Student: Which surface of the target, sn-1-specific diacylglycerol lipase ABHD11, does this nanobody cover?

Target: MNKFLKCCSGLISFNGKNRTILFSFQRFQHISSTSAVTLVEDVYNPRKGMADPERCLIISHGLFGTRTNWRSLAKAFSERAKIKVVTVDMRNHGNSPYTTSMTYFDMASDLIRTIEKHSMPKTILMGHSMGGKASMLVALEKM

Starting nanobody: QVQLQESGGGLVQPGGSLRLSCAASGTTFSYNSLGWYRQAPGKERELVASIDSEDNPQYAESVEGRFTISRDNVKNTLYLQMNSLKPEDTAMYYCRDYKNESWGQGTQVTVSS

Predicted complex (target, then binder):
Amino acid sequence: MNKFLKCCSGLISFNGKNRTILFSFQRFQHISSTSAVTLVEDVYNPRKGMADPERCLIISHGLFGTRTNWRSLAKAFSERAKIKVVTVDMRNHGNSPYTTSMTYFDMASDLIRTIEKHSMPKTILMGHSMGGKASMLVALEKM
Amino acid sequence: QVQLQESGGGLVQPGGSLRLSCAASGTTFSYNSLGWYRQAPGKERELVASIDSEDNPQYAESVEGRFTISRDNVKNTLYLQMNSLKPEDTAMYYCRDYKNESWGQGTQVTVSS
């Protein structure tokens, strides 16, 4: 059974009801970073002391946004939690590559490449709207 | 199976220098976040230095300016150059590969006259 069917079944079970909620048998393609684009990012570390080398927070903006939407929050998170925080320009936004395709699978693959670039065991994904949906797809693939 | 083996520890006088090495097998260190930890008797293991996937280092305040973390991707080896050693640097030193969540067995550093 592919990962999407397992994840969809899990979501239905989470609600505790298996009624007529859209039960899709559509195969969910495995998300890979091989066709991804490299996203432009800003990296924030604590000004004082060391960042926890095991954790990274990646923040994705919503539609029409850029990584600067999160600048102040990223700085605050990094300083208070003592972790590396990364804000990205999603594809077709800001200074990241512009392509003809921008599906949520495309954006999830871009985020997977970003996760792999930073090589940390405890990656936290945060996203607003569009970025949130892309982040959820990454989380479902990594389950 | 990832295996990490530290070496280069020993007995050294205050003010002396040592270079610790951590050789890896079963993984490639390229782009891994890596760290050196130490544990003195009766104390908790503490982070001494780390290096991220882009080779940006961080240091504990107690060692900054004296210790240098680096890696050699050709030799698949992490290093800790320790200069101006002090008795309070006496500890078992451990290599950490964050990606693989792996520890080495440790190498003892003793700074004593």

Tutor: Mostly loops, plus a short stretch of helix. All structures and outcomes here come from computed predictions, not measurements. Numbering runs sequentially along each chain, without an antibody scheme. Each mutant is built on and compared with the best binder so far, the reference.

Student: Is p.Ser33Val/p.Glu54Gln worth synthesizing for tighter binding?

Tutor: Likely yes; it is predicted to bind better and becomes the reference. Binder Val33 packs against target Pro53, which serine only grazes. Binder Gln54 gives up a salt bridge to target Lys117 but removes a negative charge near target Glu41. Either substitution could explain the gain.

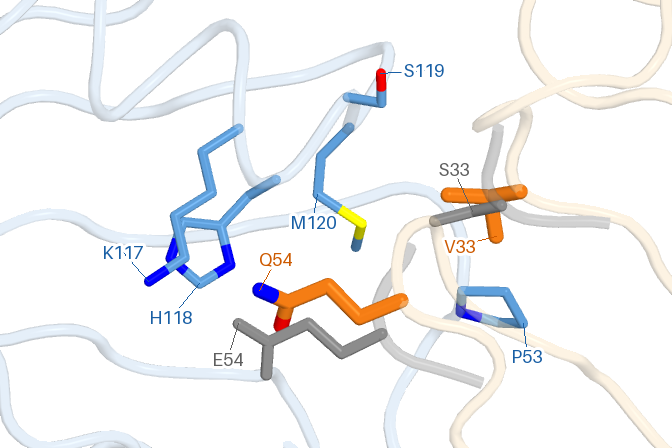
Substitutions p.Ser33Val/p.Glu54Gln near target Pro53 and Lys117, with old side chains gray, new ones orange and target residues blue. The close-ups each come from a single predicted structure, whose polar contacts are dashed; the text counts only contacts that most of the models share.

Student: Does p.Ser30Arg/p.Tyr98Phe/p.Lys99Asn undermine the reference?

Tutor: No, it builds on it in the predictions and is carried forward. Binder Lys99 only brushes target Pro121, whereas asparagine packs there and hydrogen-bonds to the target's Ser119 backbone, a plausible source of improvement. Binder Phe98 keeps target Pro53 and Glu54 but leaves Pro121. Binder position 30 makes no lasting contact either way.

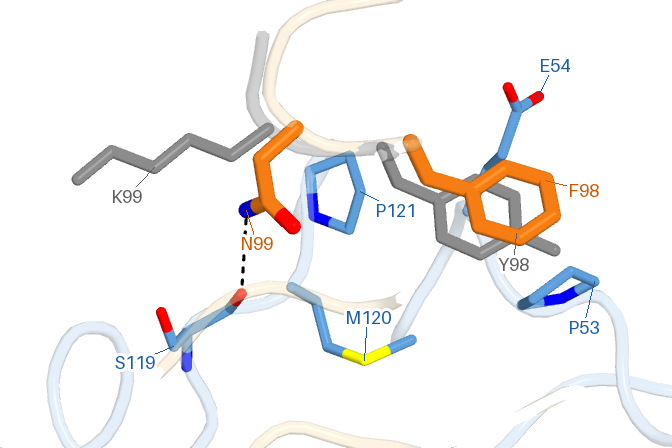
Substitutions p.Tyr98Phe/p.Lys99Asn beside target Pro53, Ser119 and Pro121.

Student: Does p.Gln54Asp/p.Gln58Leu/p.Arg96Lys enhance affinity?

Tutor: No, predicted affinity falls sharply, and the mutant cannot be placed reliably. Leucine lacks the polar group binder Gln58 offers the target's Ala51 backbone, and aspartate restores negative charge at binder position 54; either might hurt.

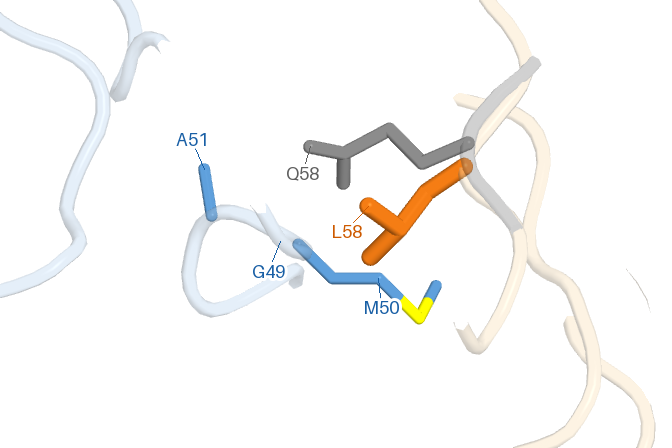
Substitution p.Gln58Leu laid onto the reference pose, near target Met50 and Ala51.

Student: Does p.Tyr31Leu/p.Ser53Met make a weaker binder?

Tutor: Yes, weaker as modelled. Binder position 31 keeps its backbone hydrogen bond to target Ser119. Binder Met53 rests against that serine, replacing a bond to the target's His118 backbone, perhaps a poor exchange.

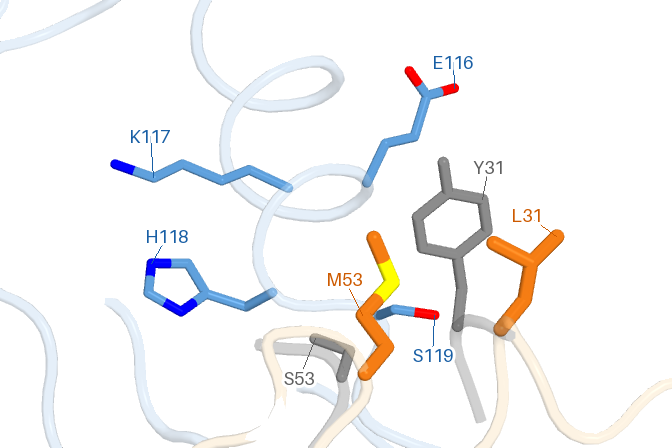
Substitutions p.Tyr31Leu/p.Ser53Met by target His118 and Ser119.

Student: Is p.Val33Thr/p.Ser50Thr/p.Ser53Thr/p.Phe98Leu worth making?

Tutor: No, it is expected to bind far worse, and no dependable pose emerges. Binder Val33 and Phe98 both cover target Pro53 in the reference, so adding polarity and removing a ring may spoil that packing.

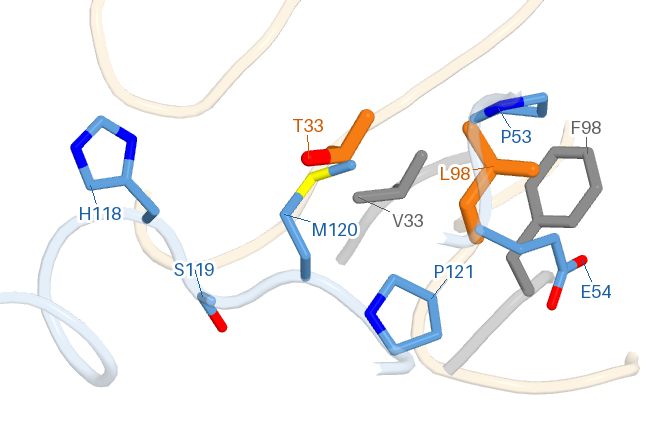
Substitutions p.Val33Thr/p.Phe98Leu around target Pro53 and Pro121.

Student: Does p.Ser50Leu/p.Ser53Ala/p.Phe98Leu/p.Asn99Ala undercut what the reference does well?

Tutor: Yes, predicted binding suffers badly. The docking is uncertain, but losing the ring against target Pro53 and the asparagine against target Ser119 and Pro121 could contribute.

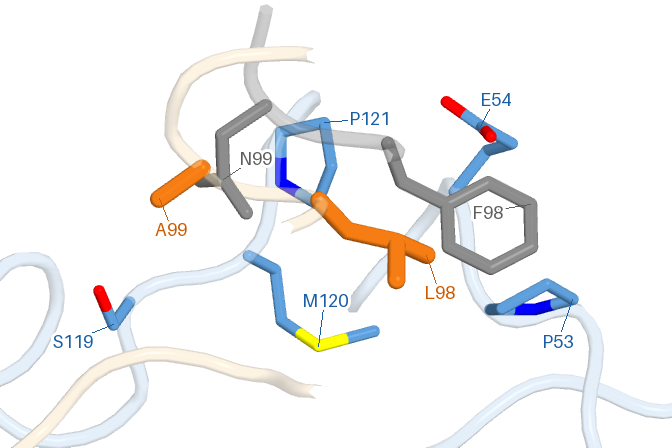
Substitutions p.Phe98Leu/p.Asn99Ala near target Pro53, Ser119 and Pro121.

Student: Does p.Val33Asn/p.Phe98Leu raise affinity?

Tutor: No, computed affinity is greatly diminished. Binder Asn33 bonds to the target's Ser119 backbone and keeps Pro121, but loses valine's packing against target Pro53 and Met120. Binder Leu98 still meets target Pro53 and Glu54. The new bond apparently cannot repay poorer nonpolar coverage, though either substitution may be responsible.

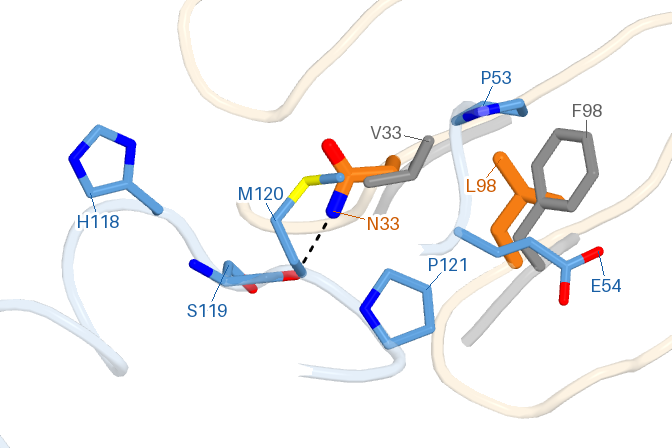
Substitutions p.Val33Asn/p.Phe98Leu among target Pro53, Ser119 and Met120.

Student: Does p.Tyr31Trp/p.Val33Ile/p.Ser53Asp/p.Asn99Leu weaken binding?

Tutor: Yes, predicted binding is far weaker, with no trustworthy placement. Leucine lacks the amide binder Asn99 offers target Ser119, and isoleucine might crowd the target prolines that valine touches.

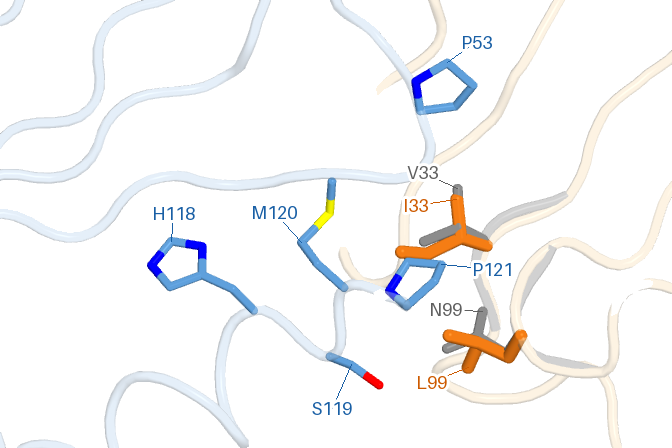
Substitutions p.Val33Ile/p.Asn99Leu laid onto the reference pose, by target Pro53, Ser119 and Pro121.

Student: Would p.Asp52Gln/p.Ser53Gln/p.Gln58Trp/p.Tyr59Ile merit synthesis?

Tutor: No, it is predicted to bind much worse. Its position is unresolved, but tryptophan may fit poorly where glutamine meets target Met50 and Ala51, and the binder loses a negative charge near target Lys84.

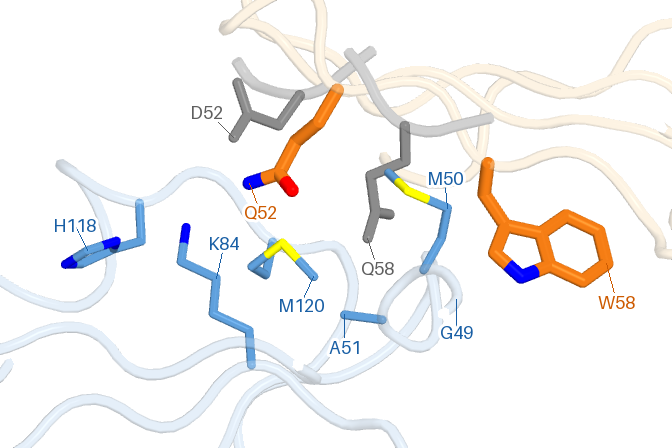
Substitutions p.Asp52Gln/p.Gln58Trp near target Met50, Ala51 and Lys84.

Student: Does p.Val33Leu/p.Ser50Pro/p.Ser53Thr/p.Tyr59Arg compromise the reference?

Tutor: Yes, severely in the predictions, leaving no credible complex to interpret. Leucine may overfill valine's place against target Pro53, Met120 and Pro121, or proline may distort the binder's strand.

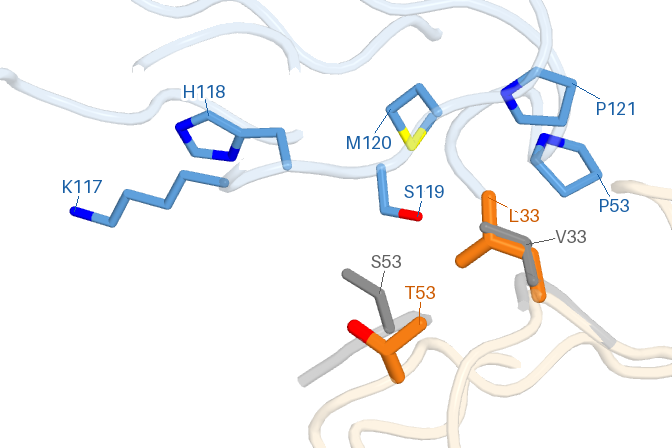
Substitutions p.Val33Leu/p.Ser53Thr beside target Pro53, His118 and Met120.

Student: Does p.Thr28Asp/p.Ser53Ala/p.Asn56Thr/p.Gln58Ser enhance affinity?

Tutor: Yes, predicted affinity rises, making this the reference. Binder Ser58 gives up glutamine's packing but bonds to the target backbone at Gly49 as well as Ala51. Binder Ala53 loses serine's bond to target His118, while the binder's unchanged Gln54 gains hydrogen bonds to target Lys84, His118 and the Lys117 backbone. The binder's Arg96 loses its salt bridge to target Glu54, its Thr56 skims target Asn45, and its Asp28 has no steady partner. The smaller side chains may let the CDR2 loop settle into better hydrogen bonding.

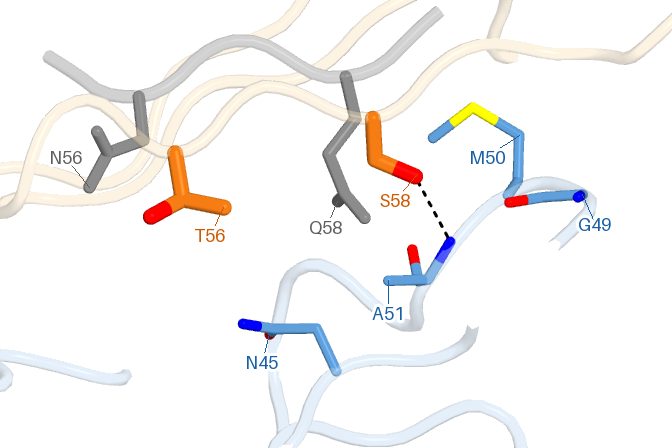
Substitutions p.Asn56Thr/p.Gln58Ser by target Asn45, Gly49 and Ala51.

Student: Is p.Ser50Leu/p.Asp52Pro/p.Arg96Asp/p.Asn99His a weaker binder?

Tutor: Yes, far weaker as computed, with no reliable pose. Proline removes the charge that pairs with target Lys84, and binder Asp96 could repel target Glu54.

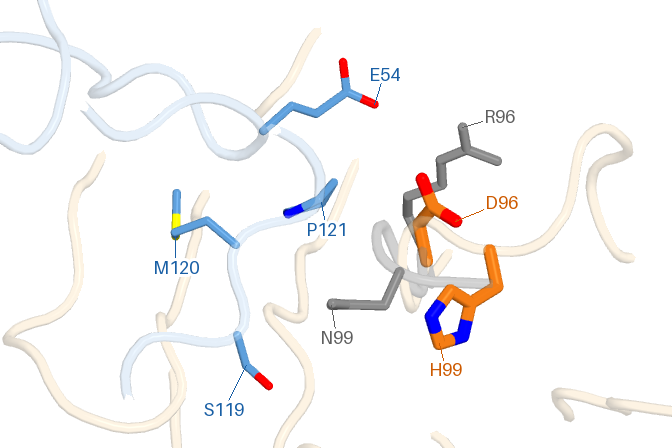
Substitutions p.Arg96Asp/p.Asn99His laid onto the reference pose, near target Glu54 and Ser119.

Student: Is p.Tyr31Pro/p.Asp52Ser/p.Phe98Pro/p.Asn99Lys worth synthesizing?

Tutor: No, expected binding is much poorer and the arrangement uncertain. All four original residues engage the target, at Ser119, Lys84, Pro53 or Pro121, and two prolines could also reshape the binder's loops.

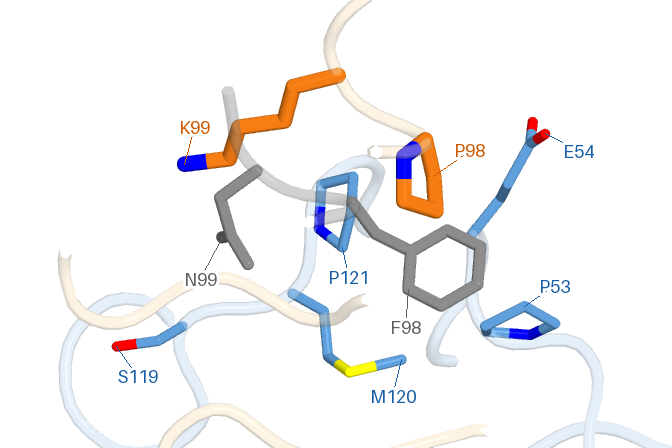
Substitutions p.Phe98Pro/p.Asn99Lys beside target Pro53, Ser119 and Pro121.

Student: Does p.Thr56Asp/p.Phe98Ser undermine the reference?

Tutor: Yes, modelled binding drops steeply. Binder Ser98 hydrogen-bonds to target Glu54 but abandons the ring's packing there and on target Pro53. Binder Asp56 loses a faint contact with target Asn45. Bonds to target His118 and Gly49 also disappear, although binder Arg96 regains its salt bridge. Polar contacts seem a poor replacement for the ring, but aspartate may share the blame.

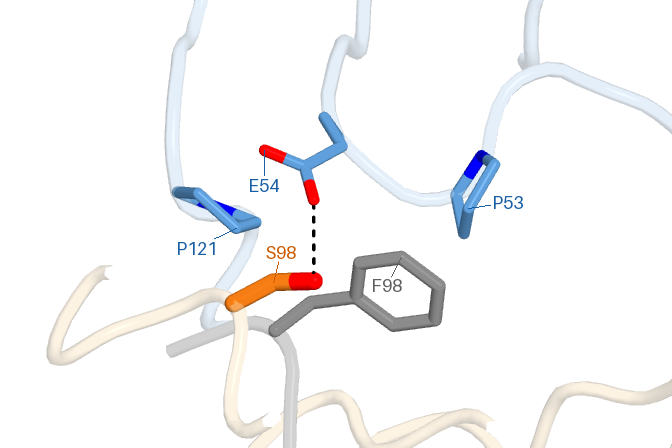
Substitution p.Phe98Ser near target Pro53, Glu54 and Pro121.

Student: Does p.Tyr31Leu/p.Ala53His/p.Gln54Tyr/p.Tyr59Met improve affinity?

Tutor: No, predicted affinity is much lower. Binder His53 adds packing and bonds to the target backbone at Lys117 and His118, but binder Tyr54 loses glutamine's bonds to target Lys84 and His118. The other two positions keep their contacts. Glutamine's network may matter more than histidine's additions.

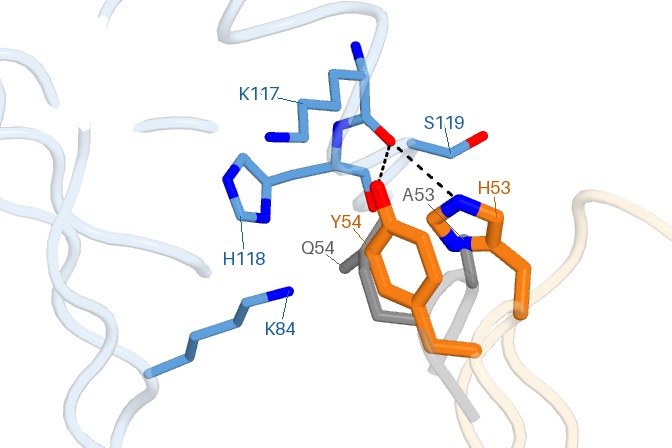
Substitutions p.Ala53His/p.Gln54Tyr among target Lys84, Lys117 and His118.

Student: Does p.Pro57Thr/p.Glu101Lys weaken binding?

Tutor: No, predicted binding is about unchanged, and the reference stays. Neither position steadily touches the target before or after, which may explain why even a charge reversal is tolerated.

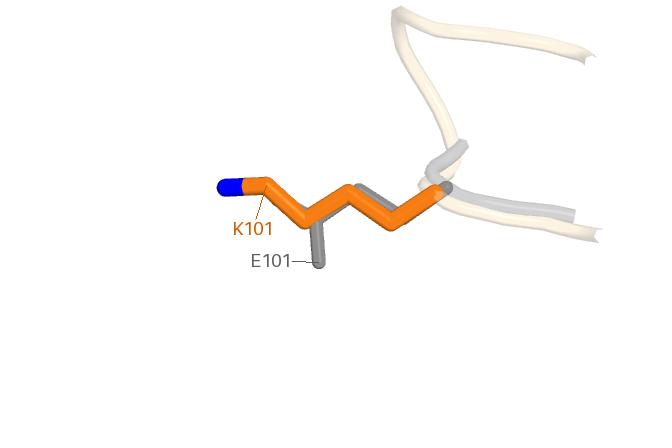
Substitution p.Glu101Lys, with no target residue close enough to draw.

Student: Is p.Phe29Ile/p.Asn32Tyr/p.Pro57Thr/p.Asn99Met worth making?

Tutor: No, it is expected to bind worse. Binder Met99 lies against target Ser119, Met120 and Pro121 but loses asparagine's bond to the Ser119 backbone. That is the likeliest cause, since the other positions make no lasting contact.

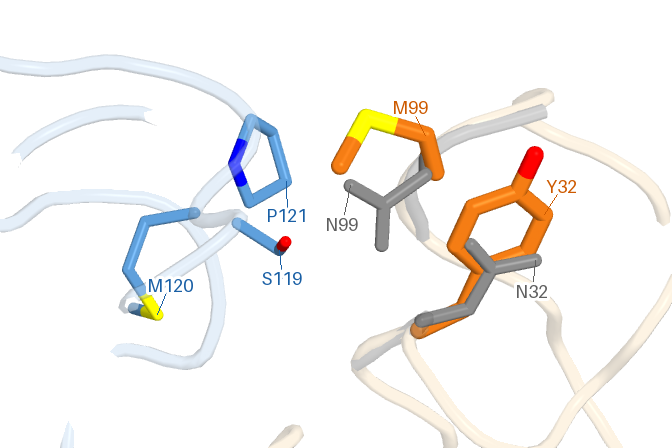
Substitutions p.Asn32Tyr/p.Asn99Met with target Ser119, Met120 and Pro121.

Student: Which design is best overall?

Tutor: The one combining p.Ser33Val/p.Glu54Gln, p.Ser30Arg/p.Tyr98Phe/p.Lys99Asn and p.Thr28Asp/p.Ser53Ala/p.Asn56Thr/p.Gln58Ser. It is predicted to bind far better than the start, with a confidently modelled interface.

Its sequence: QVQLQESGGGLVQPGGSLRLSCAASGTDFRYNVLGWYRQAPGKERELVASIDAQDTPSYAESVEGRFTISRDNVKNTLYLQMNSLKPEDTAMYYCRDFNNESWGQGTQVTVSS

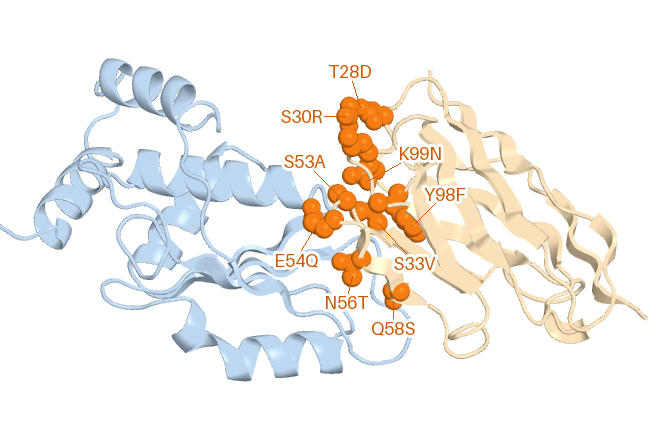
The final complex, target pale blue and binder pale orange, with side chains that differ from the start as orange spheres.

Student: What does this target want from a binder?

Tutor: The predictions favor a nonpolar core on the binder: compact Val33 against target Pro53, Met120 and Pro121, aromatic Phe98 against target Pro53 and Glu54, and Leu47 against target Met50 and Pro53.

Around it, they favor modest, neutral side chains that hydrogen-bond to the target's backbone: binder Ser58 to Gly49 and Ala51, binder Asn99 to Ser119, and binder Gln54 to Lys117. That glutamine also reaches target His118 and Lys84, binder Asp52 pairs with the same lysine, and binder Tyr31 holds target Ser119 through a backbone bond.

They disfavor polar or larger residues at binder position 33, losing the ring at 98 or the amide at 99, and bulky replacements at 53, 54 or 58. Because every mutant combines substitutions, each of these preferences remains an inference.